Student: The target is a DUF4158 domain-containing protein from a Chloroflexota bacterium.

Target sequence: MTSIERTAYPRLKRLPSAQELADVYTATTEDLAFIRATARGPSPMLTLAVLLKVLQRLGHMPRLQGVPFAIVAHVRASLRLPADTALDVTPRTLYRHHEQIRTHRPRARR

Starting minibinder: NEYEESAAILASMPSREEALHHHMQHLRHLKFTGASRRSIRRFVRFVRRYARENGLSRRQRRRLRRFARRLLA

Predicted starting complex, target first:
Amino acid sequence: MTSIERTAYPRLKRLPSAQELADVYTATTEDLAFIRATARGPSPMLTLAVLLKVLQRLGHMPRLQGVPFAIVAHVRASLRLPADTALDVTPRTLYRHHEQIRTHRPRARR
Amino acid sequence: NEYEESAAILASMPSREEALHHHMQHLRHLKFTGASRRSIRRFVRFVRRYARENGLSRRQRRRLRRFARRLLA
């Protein structure tokens, strides 16, 4: 594996600045309405929010294994979820979240 | 470098209980992302040192140890 290939592809920063976390990875009012209407319970809420905000940043659905902890921790705190909230990584839940996000995204901007 | 950045984040936490949970979530995430057992054990040593130096209770330190064992099992 070479580092050149890593620089050729979009990547999430392992430690985004405090400003980037606030500006990019904080759920908006619209995001919160969607998350609260869609996910039931802290872990699904955290998972859905992380997928949504990272998708918005990258332009494509991320693998959760590729999301740095700092981003997950920021999203958890910004949603005011319990500190022990973990990502829900069950395949069924992830499939559901992908479909929920797909139907939520504005298609007019394609 | 990750350890120092993690320590700075944790120093800003409002309570030692929140800091404990943050560390435990970080360990869980390291395993989830495929970090090696050696890397996870190294981070556990950092977190245990942090806990001793920053006044986490014996009960909190025991909880951290049990959590790490389950994670590495």

Tutor: All structures and binding effects here are computed rather than measured, so they may be mistaken.

Student: The first trial is Phe32→Tyr. This residue, in the binder's second helix, rests against target Leu64, Gln65, Leu87 and Val89. What happens?

Tutor: Computed binding goes down sharply, and the binder has no dependable placement on the target. Tyrosine adds only a hydroxyl, but that polar group may be hard to accommodate among mostly hydrophobic neighbors.

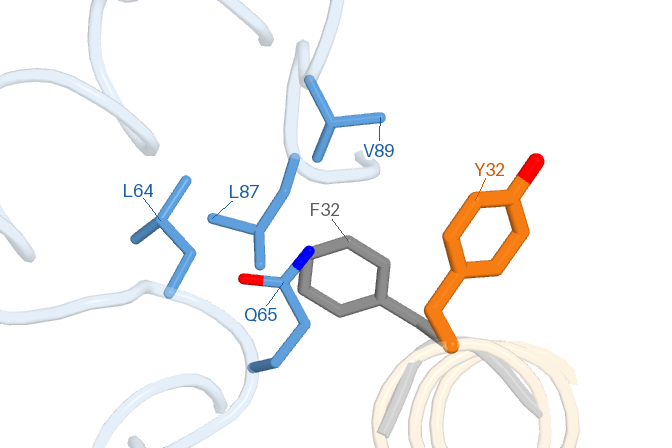
Phe32→Tyr beside Leu64, Gln65, Leu87 and Val89, with the old side chain gray, the new one orange and target residues blue. Only one of the repeated predictions is pictured each time, with dashes for its possible hydrogen bonds; only those that persist from model to model count as bonds in the text.

Student: Binder Arg28, a turn earlier, lies against target Ala86. How does Arg28→Ala fare?

Tutor: Predicted affinity decreases, and the docking becomes uncertain. Alanine may lack the reach to cover Ala86, or the positive charge may matter with target Asp84 nearby.

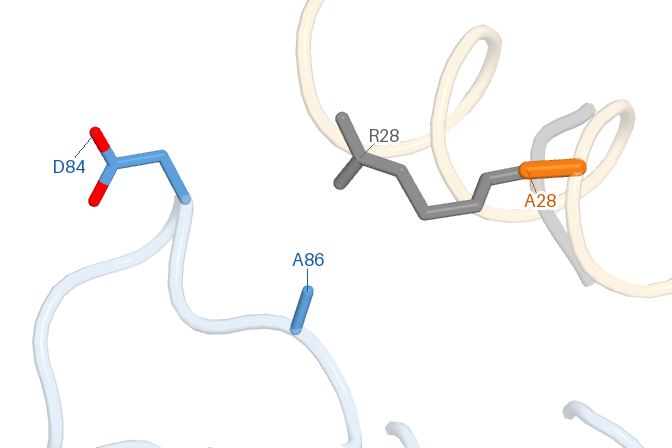
Arg28→Ala with target Asp84 and Ala86.

Student: What about His29→Ile? The histidine hydrogen-bonds to the backbone of target Val67 and touches Phe69.

Tutor: Predicted affinity decreases greatly, leaving no reliable complex to inspect. An isoleucine side chain cannot make that hydrogen bond, which is a likely cause.

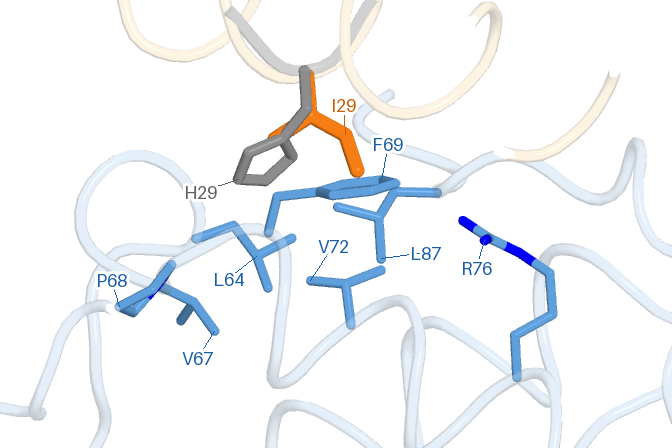
His29→Ile with target residues including Val67 and Phe69.

Student: And His21→Ile, where the binder's second helix meets Ala83 and Asp84 in a target loop?

Tutor: Computed binding goes up, so this becomes the working design. Isoleucine touches the same residues, while binder Glu2 stops packing against target Arg14. The histidine had no hydrogen bond to the target to lose, and a nonpolar side chain may sit better against Ala83.

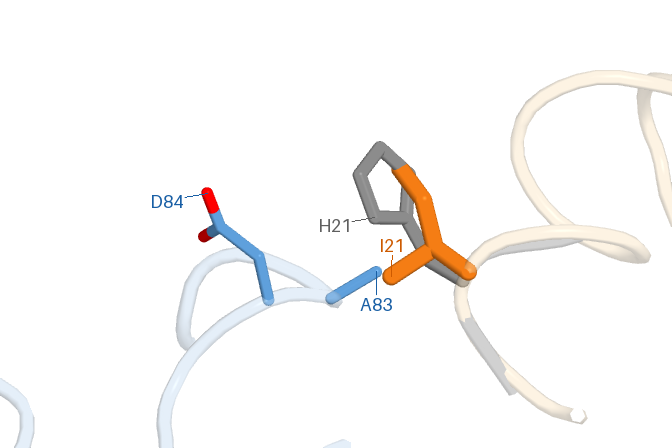
His21→Ile with target Ala83 and Asp84.

Student: With Ile21 in place, the trial is Gln25→Val. The glutamine contacts target Phe69, Arg76 and Asp84, and hydrogen-bonds to the backbone of the Asp84 loop.

Tutor: There is a large decrease in predicted affinity, and no clear binding arrangement. Valine is short and has no amide for bonding to that backbone. Its branching near the main chain also suits a helix less well.

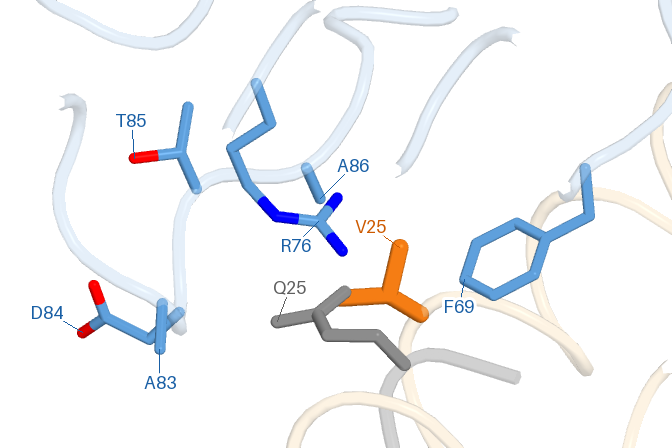
Gln25→Val with target Phe69, Arg76 and Ala83 through Ala86.

Student: Binder His23 is on the same helix but makes no lasting contact with the target. What does His23→Met do?

Tutor: It increases predicted affinity, and Met23 joins the working design. Methionine makes no lasting contact either, so the interface doesn't explain the gain. Its greater preference for helices might steady this part of the binder.

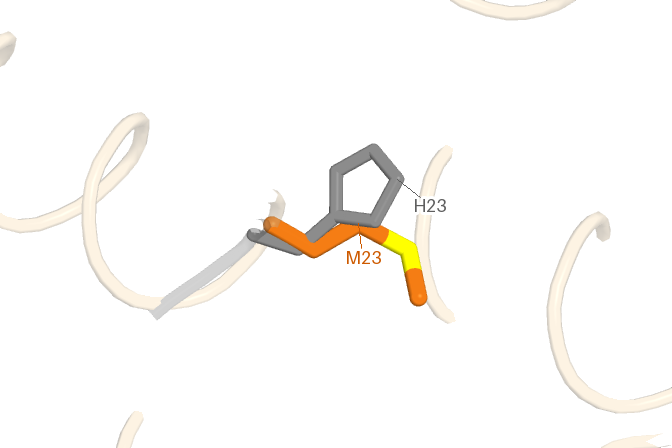
His23→Met, with no target residue close enough to show.

Student: Now Gln25→Asn. In the working design, the glutamine touches target Phe69, Arg76 and Asp84 and bonds to the backbone of Ala83, Asp84 and Thr85.

Tutor: Computed binding stays about level, and Gln25 remains. The shorter asparagine keeps the Phe69 contact and the hydrogen bond to Ala83 but gives up the rest. This suggests that having an amide matters more than making every one of those contacts.

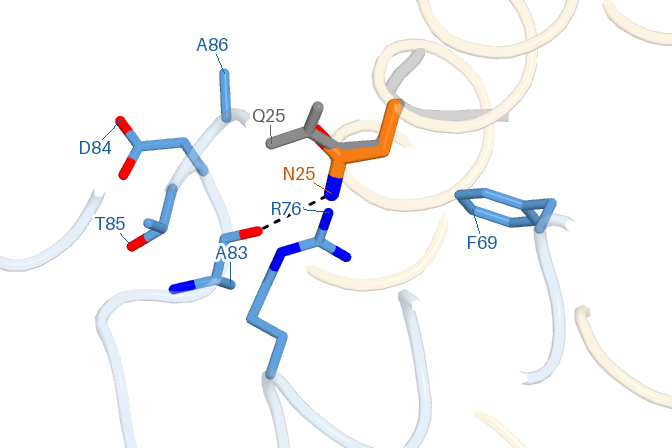
Gln25→Asn with target Phe69, Arg76 and Ala83 through Ala86.

Student: How about Leu56→Phe, in a binder loop with no regular target contact?

Tutor: Predicted affinity hardly moves, so the leucine stays. The phenylalanine also finds no partner on the target, which presumably leaves its larger ring little to contribute.

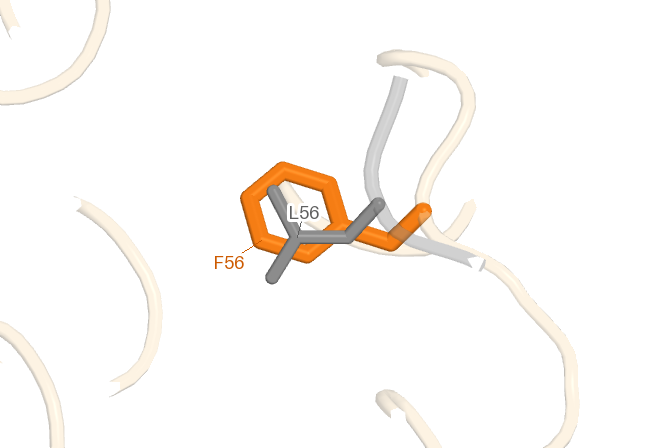
Leu56→Phe, with no target residue within drawing range.

Student: Binder His26 leans on target Phe69 from the second helix. What follows from His26→Trp?

Tutor: Computed binding goes down. Tryptophan still meets Phe69, but the neighboring binder Gln25 loses its contact with target Arg76 and its bonds to the Ala83 and Thr85 backbone. The bulkier ring may nudge the helix out of its preferred seat.

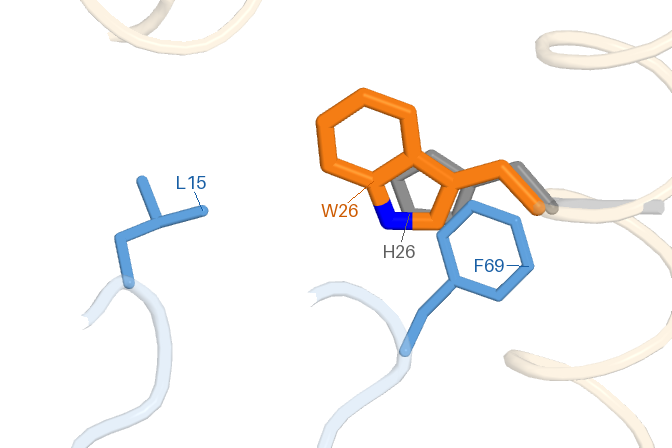
His26→Trp with target Leu15 and Phe69.

Student: The next trial combines Arg16→Lys/Ile21→Leu/Gln25→Asn. Binder Arg16 has no persistent target contact, Ile21 covers target Ala83 and Asp84, and Gln25 spans Phe69, Arg76 and the Asp84 loop.

Tutor: Predicted affinity is essentially unchanged, and the working design stands. Lys16 stays clear of the target and Leu21 covers the same spot as isoleucine. Asn25 touches Phe69 and Arg76 and bonds to the Ala83 backbone. Each change preserves the side chain's chemical character, which probably makes the set tolerable.

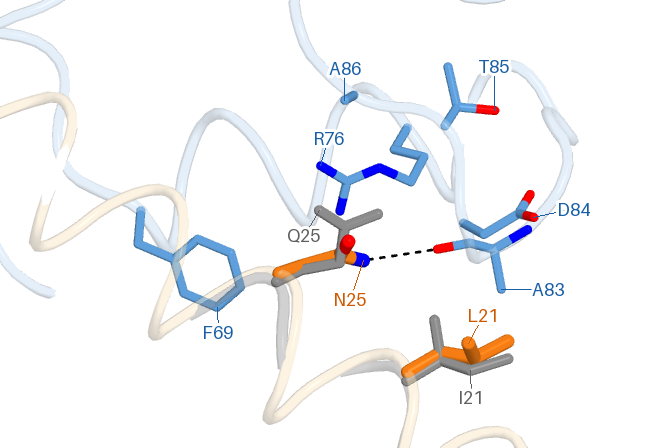
Ile21→Leu and Gln25→Asn with target Phe69, Arg76 and Ala83 through Ala86.

Student: What if the change is Gln25→Asp, replacing the amide that bonds to the target backbone from Ala83 to Thr85?

Tutor: Computed binding goes down steeply, with no trustworthy pose. Aspartate is about the size of the tolerated asparagine, so chemistry is the likelier problem. It cannot donate a hydrogen bond to a backbone carbonyl, and it brings negative charge near target Asp84.

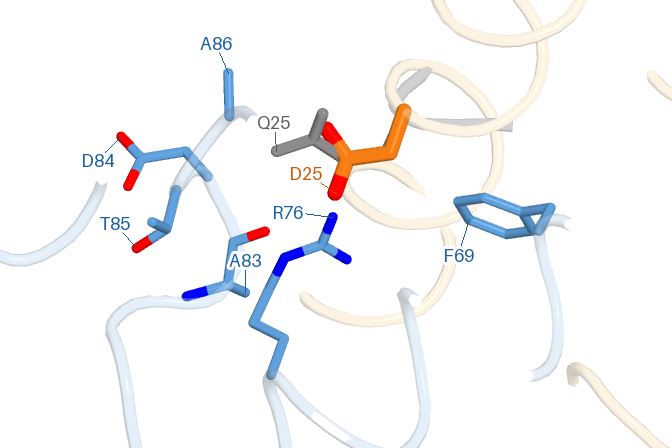
Gln25→Asp with target Phe69, Arg76 and Ala83 through Ala86.

Student: Then comes His22→Val/His26→Val/Phe32→Met. Both binder histidines touch target Phe69, and Phe32 now contacts Leu64, Gln65 and Val89.

Tutor: Predicted affinity decreases by a wide margin, and the binder's position is unresolved. Removing the rings around Phe69 could be costly, as could trading Phe32 for a flexible chain. With the changes made together, none can be singled out.

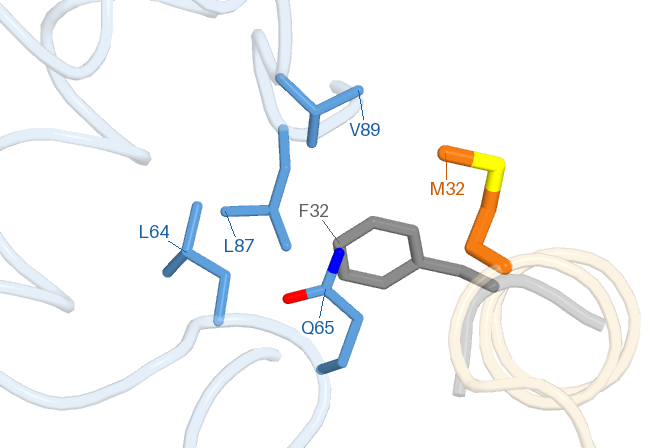
Phe32→Met with target Leu64, Gln65, Leu87 and Val89.

Student: Near the binder's N-terminus, Glu2 packs against target Arg14 in the working design and forms a salt bridge with it. What about Glu2→Asp?

Tutor: It makes little difference to computed binding and is not carried forward. Aspartate loses the packing but keeps the salt bridge. Either the charge is enough, or this outlying contact counts for little.

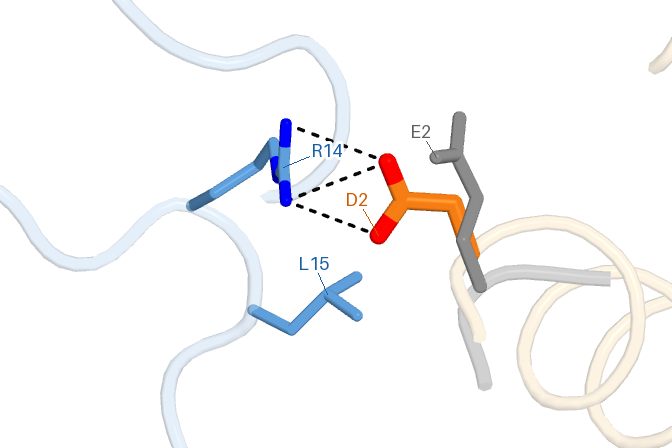
Glu2→Asp with target Arg14 and Leu15.

Student: And His29→Leu, at the residue that bonds to the target's Val67 backbone and touches Phe69?

Tutor: The decrease in predicted affinity is large, and the binder shifts. Leu29 contacts target Leu87 instead. Binder Leu10 meets Phe69, and His22 packs against and hydrogen-bonds to Arg76, while Gln25 loses Phe69, Arg76 and its bond to Ala83. Taken with the isoleucine result, this suggests that the histidine's hydrogen bond helps hold the helix in register.

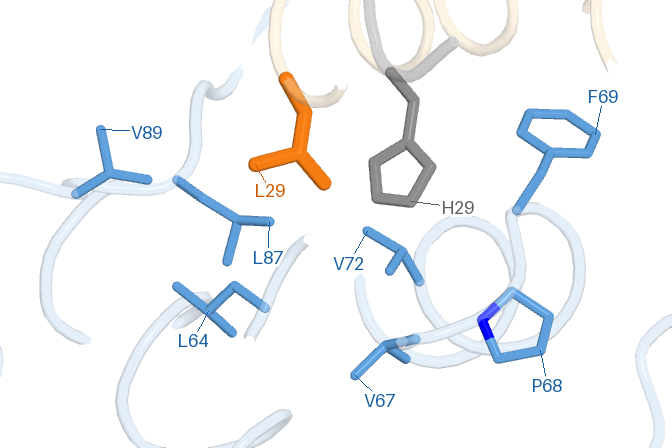
His29→Leu with target residues including Val67, Phe69 and Leu87.

Student: Binder Thr33, further along the second helix, sits against target Gln65. How does Thr33→His do?

Tutor: Computed binding goes down a long way, and no convincing complex emerges. The ring may be too large for the space beside Gln65, though that is only an inference.

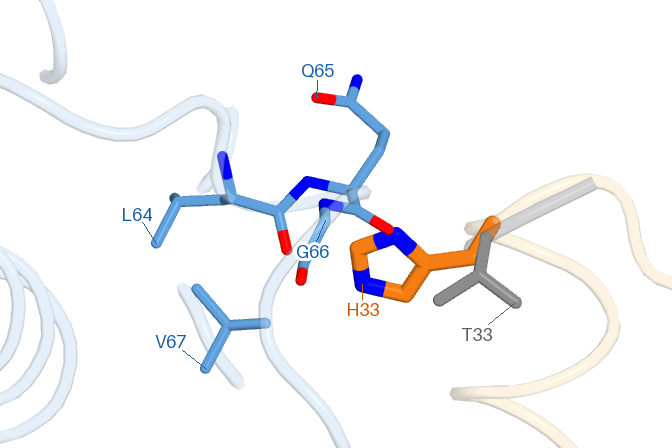
Thr33→His with target Leu64, Gln65, Gly66 and Val67.

Student: Consider His22→Tyr/Gln25→Asn/Phe32→Val. His22 touches target Phe69, Gln25 links Phe69 and Arg76 to the Asp84 loop, and Phe32 covers Leu64, Gln65 and Val89.

Tutor: Predicted affinity decreases heavily, and the new contacts can't be read with confidence. Asn25 alone is tolerated, so suspicion falls on the other changes or the combination. Valine may underfill the hydrophobic patch, and tyrosine may crowd Phe69.

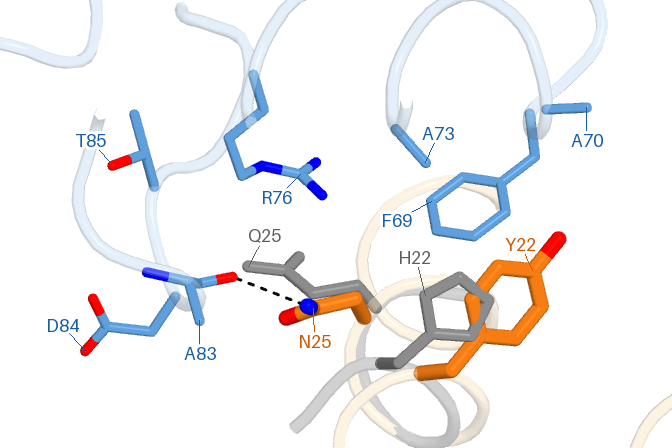
His22→Tyr and Gln25→Asn with target residues including Phe69, Ala73, Arg76 and Asp84.

Student: What of Met13→Gln/Gln25→Asn/Phe32→Gln? Met13 lies in a binder loop without a stable target contact, while Gln25 and Phe32 have the partners just described.

Tutor: Computed binding goes far down, with no settled pose. A polar glutamine against target Leu64 and Val89 is a plausible cause, and would agree with the tyrosine trial at position 32. A contribution from losing Met13 can't be excluded.

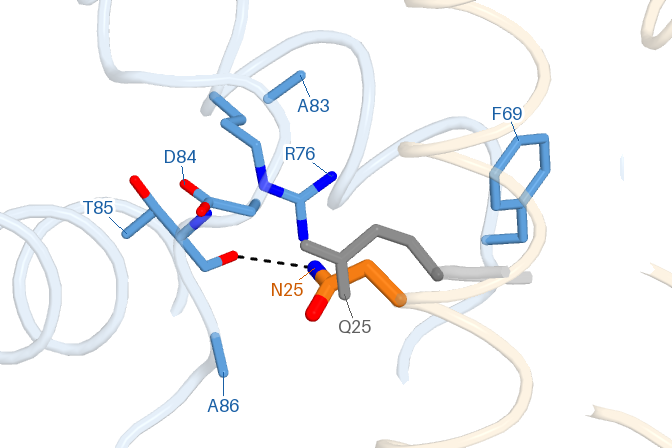
Gln25→Asn with target Phe69, Arg76 and Ala83 through Ala86.

Student: In the working design, binder Arg28 only grazes target Ala86. What is the result of Arg28→Ile?

Tutor: Predicted affinity decreases markedly, and the placement is uncertain. So light a contact doesn't account for that. Since alanine also lowers computed binding here, arginine's charge or long reach may matter more than its packing suggests.

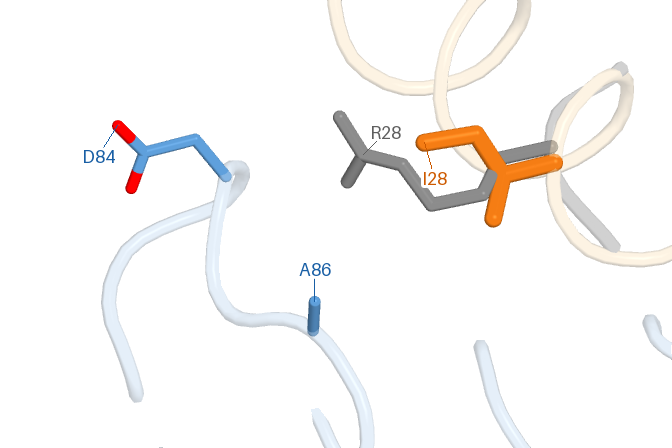
Arg28→Ile with target Asp84 and Ala86.

Student: How about Ala8→Arg/Arg16→Lys/Glu18→Ala? Ala8 is in the binder's first helix and the others are in the second, and none holds a contact with the target.

Tutor: Computed binding goes up, and all three enter the working design. The new residues make no lasting target contacts either, and binder Glu5 loses its contact with target Leu15, so the interface offers no explanation. The binder's more positive charge or altered helix stability might contribute, but no single change can take the credit.

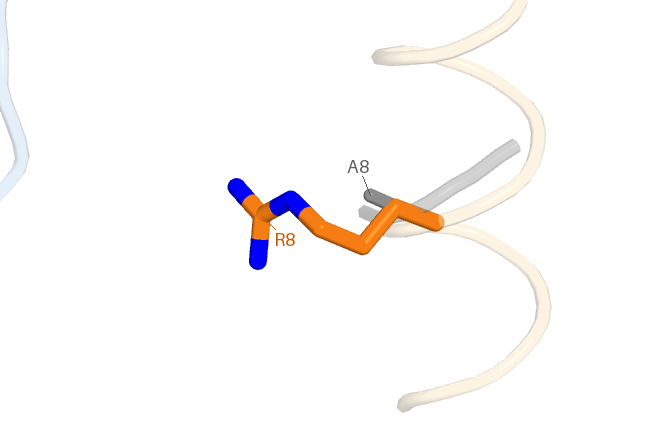
Ala8→Arg, with no target residue near enough to appear.

Student: Which design comes out best overall?

Tutor: That last one, which carries Ala8→Arg/Arg16→Lys/Glu18→Ala/His21→Ile/His23→Met. Its predicted affinity is far higher than the starting design's, and its interface is modelled with confidence.

Final sequence: NEYEESARILASMPSKEAALIHMMQHLRHLKFTGASRRSIRRFVRFVRRYARENGLSRRQRRRLRRFARRLLA

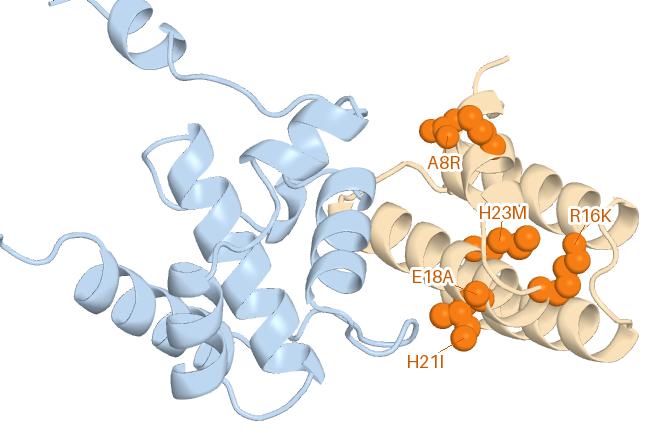
The final complex, with the target pale blue, the binder pale orange and the side chains that differ from the start as orange spheres.

Student: So what does this target want from a binder?

Tutor: The predictions favor a helix, here the binder's second, that lies across target Phe69 and pairs polar side chains with the target's backbone. Position 25 calls for a neutral amide, glutamine or asparagine, facing the loop from Ala83 to Thr85. Position 29 calls for histidine, bonded to Val67. Phenylalanine at 32 covers Leu64, Gln65 and Val89, with a compact threonine at 33 against Gln65. Histidines at 22 and 26 flank Phe69, although 22 is never changed alone. Position 21 favors isoleucine over histidine against Ala83 and Asp84, and leucine appears acceptable. Arg28 is worth keeping despite its faint contact.

The predictions argue against aliphatic replacements at 25, 28 or 29, an acid at 25, added polarity at 32 and extra bulk at 26 or 33. Apart from position 21, the computed gains come from leaving those contacts intact and changing residues that don't touch the target.